Nanobody variants against an SCP2 domain-containing protein from Cercospora

The site on this Cercospora SCP2 domain-containing protein poses a problem of mixed chemistry. Its strands and loops set acidic and neutral polar side chains beside aromatic and aliphatic ones, so a binder must cover nonpolar surface while finding partners for the polar groups it buries. All structures and binding outcomes here are computed predictions, with no experimental measurement behind them.

Target sequence: MGNLASDNSSTRVFDNIRQTIIDNQDTSQKAIKEIGGIFAFELAGDEGGVWHVDLKESGTVNEGFAPQGKAYDVLFQLEVSDFEQPIDETEGVSNELSSSGRMTVSGKTELAAHLEKVFELGRDMPNFGTL

Starting nanobody (VHH): EVQLVESGGGQVETGGSLRLSCQASGSVSGIILMAWFRQRPGKEREFVATISIIRGWLTYGSSVKGRFTISRDNAKSTVYLQMNSLKPEDTAVYYCYAREDTTPSWGQGTQVTVSS

Here is the predicted structure of the unmutated complex.
């Protein structure tokens, strides 16, 4: 269960974020300094799941709300289909999702200002100048 | 502050079923989600299932999807984990988890042992 999840947009995005961080250590450390937060995502739908991106210390990306022994700083809850839209390089989509009620943000909500940078890390061709 | 108490663990044969319960007490009105995690022998604690109070969504880890069902008693601050078609690899300590704001709370854990 899960190997065919390569067509699962949530798994692909988080695998991309992980690989971008691994392949670009200098850029990743800059992002950690600028963002300083653990981002958790609960994505509803058949292809959804619970994921986290640690942009506070470790730079790790895994299933679950946070790395073991840590707590998320901000939680985003949305449908997996709405999660896919920002990956298509649509600017401002995170603000639109929040204002429309399609995405719920809880915790340290000021960190939501960095959400589009997190989406950029997950693109197939990230623009590091934007990060 | 939230306190979590698990119950329902025990020993069961392969193919059997168990139902775990987790009762939350204390400042429960601020809970935004409850979840189950497990720690298998020699492994790190891993996500099993969650129920979001805000959205009402149920989300499962890939290893248990289709076999486990999380549910909640709305009148009580209690969540359940129905575990069916149990396998030896489901042997673990199962932990209840609750979240209020950014503060997690963990239960003490309950042992589930699935024998051949």

Residues are numbered sequentially along each chain, not by an antibody scheme. Every mutation is in the binder, and each variant is compared with the working design, the best one so far.

Variant 1. Glycine 56 to aspartate alters CDR2 of the starting design, whose placement on the target is too uncertain to assign contacts. As modeled, the mutation appears to enhance binding. Asp56 makes no stable contact with the target, so the benefit may be indirect, perhaps from restricting a flexible loop. This variant becomes the working design.

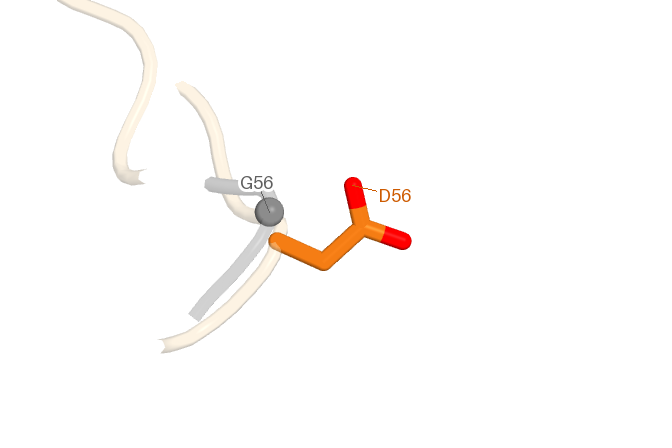
Glycine 56 to aspartate, with no target residue near enough to draw; close-ups show the old side chain in gray, the new one in orange and target residues in blue. Here and below, any dashes link polar atoms that lie close in one sampled model; the text counts only contacts that most of the models share.

Variant 2. Serine 52 to aspartate replaces a CDR2 hydroxyl that hydrogen-bonds to target Gln77. Predicted binding under this mutation is severely impaired. No reliable binding mode remains, possibly because a small neutral group gives way to a charge near target Glu42.

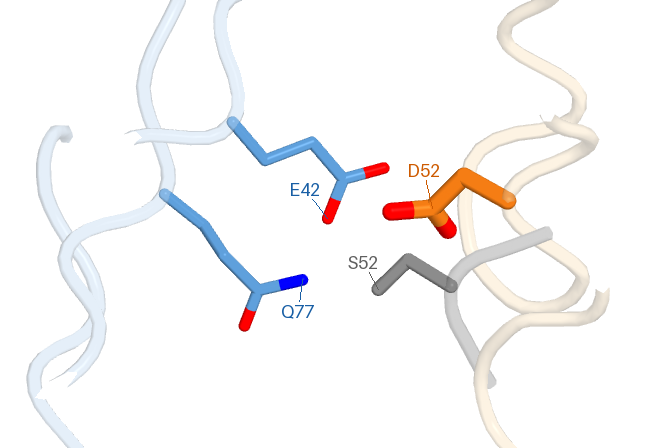
Serine 52 to aspartate, with target Glu42 and Gln77.

Variant 3. Isoleucine 32 to glycine removes a CDR1 side chain that only grazes target Tyr72, Leu75 and Ser106. Applied to the working design, it is predicted to disfavor binding strongly. The complex becomes ill-defined, suggesting that Ile32 matters more than its light contacts imply, perhaps by supporting the loop.

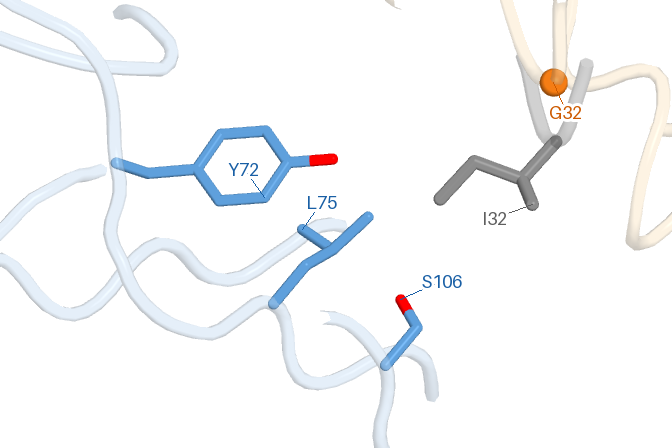
Isoleucine 32 to glycine, with target Tyr72, Leu75 and Ser106.

Variant 4. Isoleucine 32 to leucine puts an isomer at the same marginal contact with target Tyr72, Leu75 and Ser106. For this mutation, computed binding is much lower. The placement is again uncertain. Since size and hydrophobicity are conserved, the β-branched shape of isoleucine may be what counts.

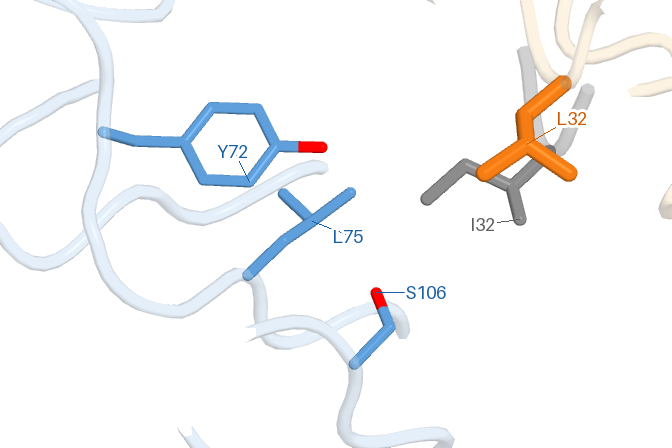
Isoleucine 32 to leucine, beside target Tyr72, Leu75 and Ser106.

Variant 5. Isoleucine 32 to tyrosine introduces an aromatic ring where the binder brushes target Tyr72, Leu75 and Ser106. For predicted binding, the mutation is harmful, though less so than glycine or leucine. It too yields no dependable pose. Smaller, isomeric and larger replacements all fall short, consistent with a specific shape requirement.

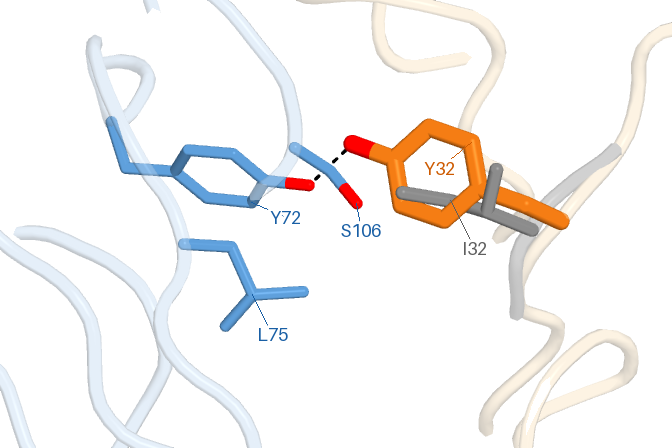
Isoleucine 32 to tyrosine, near target Tyr72, Leu75 and Ser106.

Variant 6. Proline 104 to glycine removes a CDR3 ring that rests against target Ala71. In the model, this appears to impair binding greatly. The nanobody has no well-defined position, plausibly because proline's backbone constraint helps hold CDR3 in shape.

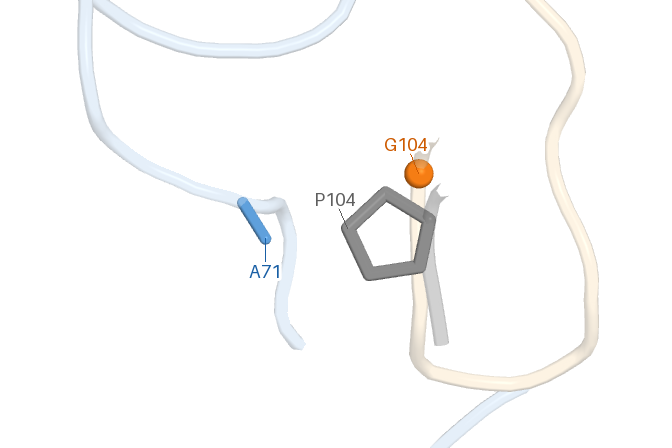
Proline 104 to glycine, with target Ala71.

Variant 7. Serine 52 to arginine exchanges the hydrogen-bond partner of target Gln77 for a long cation. Binding under this mutation is expected to be sharply impaired. No credible pose emerges. With both charge signs disfavored, the position probably needs something small and neutral, despite the nearby target Glu42.

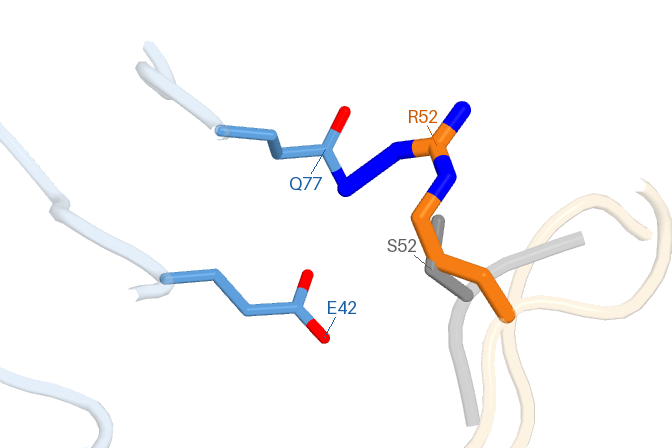
Serine 52 to arginine, with target Glu42 and Gln77.

Variant 8. Leucine 58 to threonine changes a CDR2 residue that has no persistent target contact. Applied to the working design, it favors predicted binding. Thr58 also makes no lasting contact, so the interface does not explain the gain; a β-branched residue may better suit the local backbone. The mutation is carried forward with Asp56.

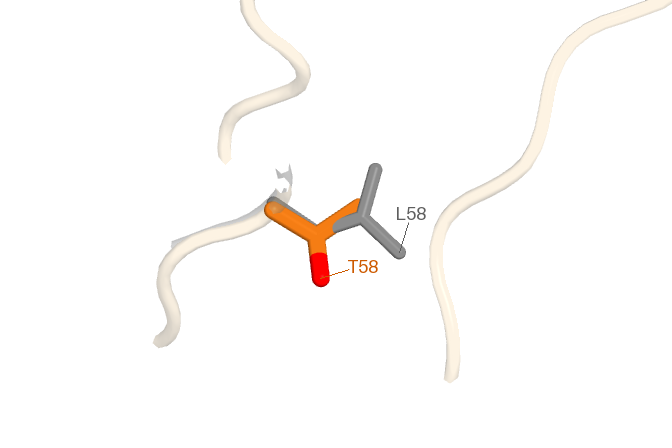
Leucine 58 to threonine, with no target residue close enough to draw.

Variant 9. Proline 104 to phenylalanine enlarges the residue lying against target Ala71. For this mutation, modeled binding is far lower. Phe104 still meets Ala71, while binder Phe47 loses its contact with target Gly64. Touching Ala71 is apparently insufficient, and, as with glycine, the missing proline constraint is a likely cause.

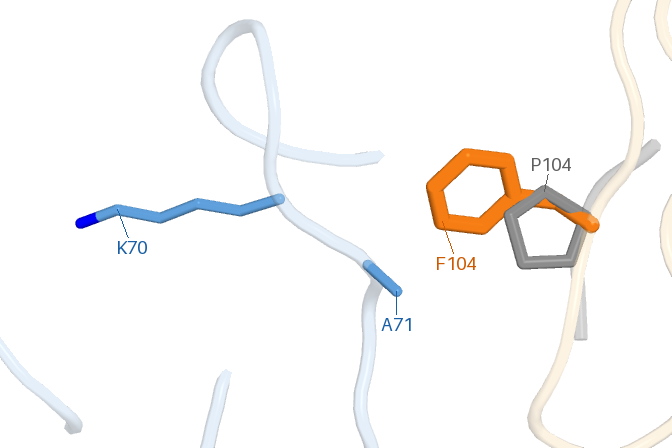
Proline 104 to phenylalanine, with target Lys70 and Ala71.

Variant 10. Serine 52 to aspartate recurs, now alongside Thr58, where the serine still hydrogen-bonds to target Gln77. For computed binding, it is very harmful. The pose is once more unresolved, so the apparent intolerance of charge holds in both backgrounds.

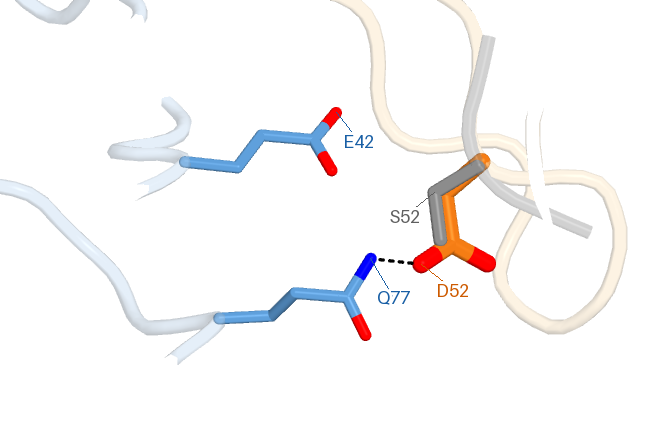
Serine 52 to aspartate, shown with target Glu42 and Gln77.

Variant 11. Tryptophan 57 to asparagine replaces a CDR2 indole that hydrogen-bonds to target Glu42 and covers target Ala44, Gln77, Leu78 and Glu79. As modeled, it appears to impair binding severely. No trustworthy placement survives. Asparagine can donate a hydrogen bond but probably lacks the reach and broad face needed to span these strands.

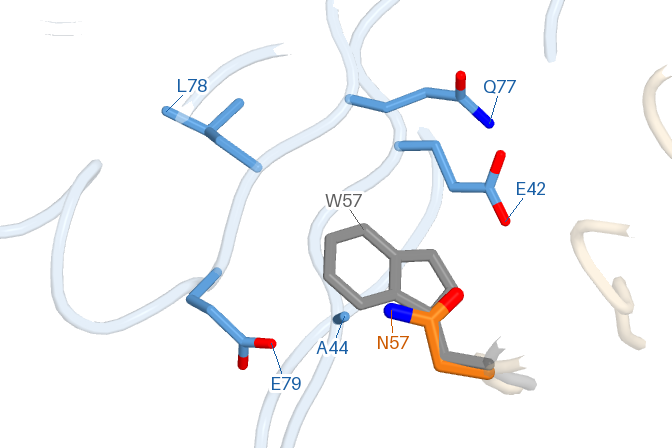
Tryptophan 57 to asparagine, with target Glu42, Ala44, Gln77, Leu78 and Glu79.

Variant 12. Arginine 99 to alanine shortens a CDR3 residue that lies against target Tyr72 and hydrogen-bonds to its backbone. Predicted binding under this mutation is improved. Ala99 gives up the hydrogen bond but keeps the packing, and binder Thr102 gains contacts with target Tyr72 and Asp73. Binder Phe47 shifts from target Gly64 to Glu63, so losing the Gly64 contact need not be costly. Removing bulk may let CDR3 settle closer. Ala99 joins the working design.

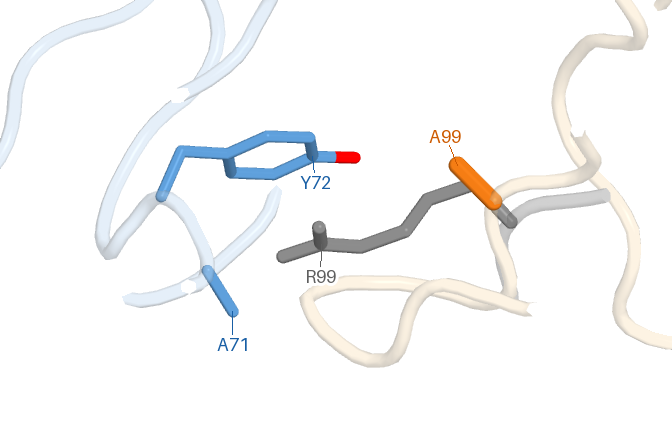
Arginine 99 to alanine, with target Ala71 and Tyr72.

Variant 13. Tryptophan 57 to leucine puts an aliphatic group in place of the indole that bonds to target Glu42 and spans target Ala44 and Gln77 to Glu79. Applied to the working design, it is expected to disfavor binding. Leu57 reaches only Ala44. Binder Arg55 loses its hydrogen bond to the Gln77 backbone, and binder Thr59 its hydrogen bond and packing with Glu42. The indole thus seems to position its neighbors as well as make its own contacts.

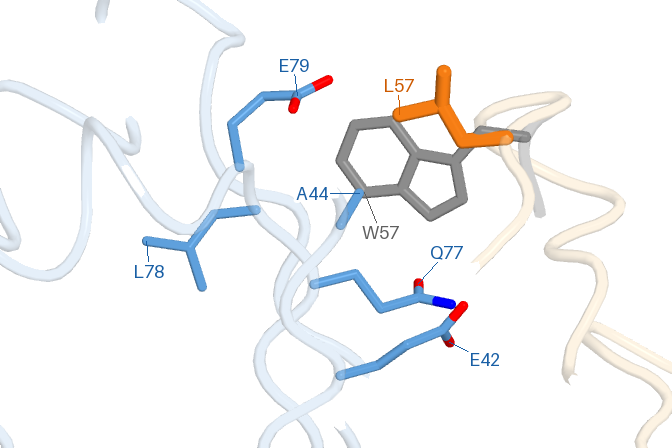
Tryptophan 57 to leucine, among target Glu42, Ala44, Gln77, Leu78 and Glu79.

Variant 14. Aspartate 101 to phenylalanine changes a CDR3 residue that hydrogen-bonds through its backbone to target Tyr72 and through its side chain to the backbone of target Gly107. For this mutation, predicted binding is lower. Phe101 keeps the Tyr72 bond and lies against Gly107 without bonding to it, while binder Thr59 stops packing against target Glu42. The bulky ring may nudge the nanobody out of position.

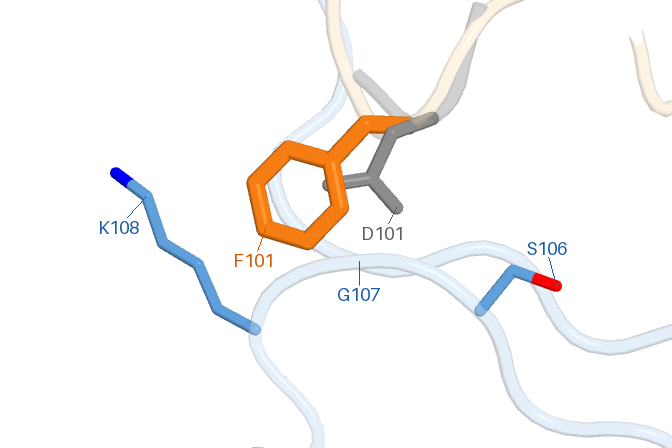
Aspartate 101 to phenylalanine, with target Ser106, Gly107 and Lys108.

Variant 15. Aspartate 101 to isoleucine places a branched hydrocarbon at the residue bonded to target Tyr72 and Gly107. For modeled binding, the mutation is essentially inconsequential. The backbone bond to Tyr72 persists, but the Gly107 bond is lost, as is the packing of binder Thr102 against Gly107. The carboxylate therefore seems dispensable, which points to size or shape as the problem with phenylalanine. The working design keeps Asp101.

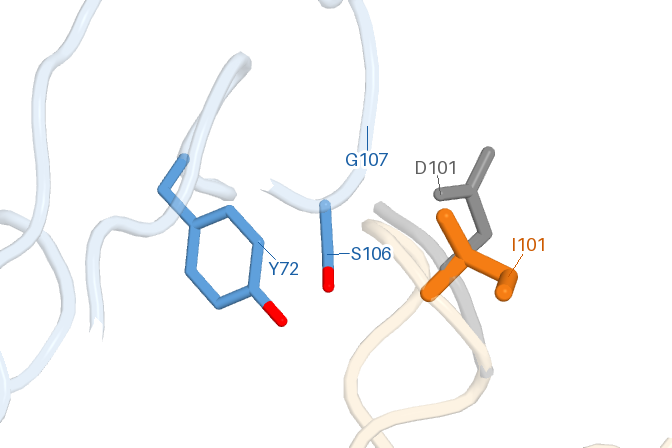
Aspartate 101 to isoleucine, with target Tyr72, Ser106 and Gly107.

The best design overall combines glycine 56 to aspartate, leucine 58 to threonine and arginine 99 to alanine. It is predicted to bind far better than the starting nanobody, with a confidently modeled interface.

Final sequence: EVQLVESGGGQVETGGSLRLSCQASGSVSGIILMAWFRQRPGKEREFVATISIIRDWTTYGSSVKGRFTISRDNAKSTVYLQMNSLKPEDTAVYYCYAAEDTTPSWGQGTQVTVSS

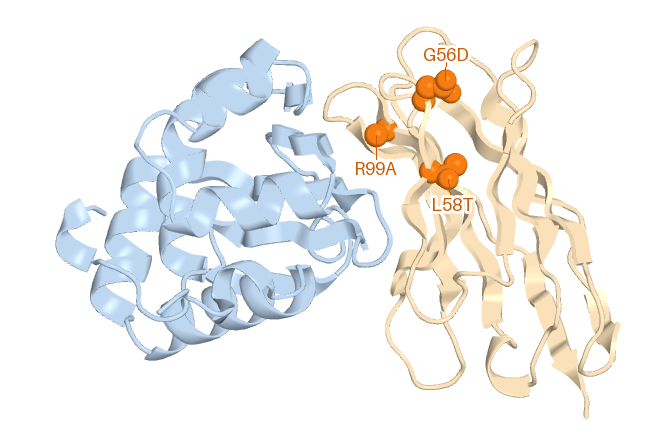
The final complex, with the target in pale blue, the binder in pale orange and the side chains that differ from the start as orange spheres.

Against the target's strands, the predictions favor a CDR2 with a broad, hydrogen-bonding aromatic at 57 and a small neutral hydroxyl at 52. Binder Trp57 and Thr59 engage target Glu42, while binder Ser52, Ile54 and Arg55 converge on target Gln77, with Arg55 also bonding to target Thr104 and the backbone of target Arg102. Aspartate at binder position 56 and threonine at 58 are preferred despite making no steady contact.

Around target Ala71, Tyr72 and Gly107, the predictions favor a compact CDR3, with alanine at 99, aspartate or isoleucine at 101, and proline at 104. Other modeled contacts are untested by mutation: binder Leu33, Phe37 and Tyr97 surround target Phe65, binder Phe47 meets target Val50 and Glu63, and binder Lys65 forms a salt bridge with target Asp46. Binder Glu46 lies near the like-charged target Glu63, a possible liability. The predictions argue against charge at binder position 52, a smaller residue at 57, a bulky ring at 101, and the replacements tried for Ile32 and Pro104.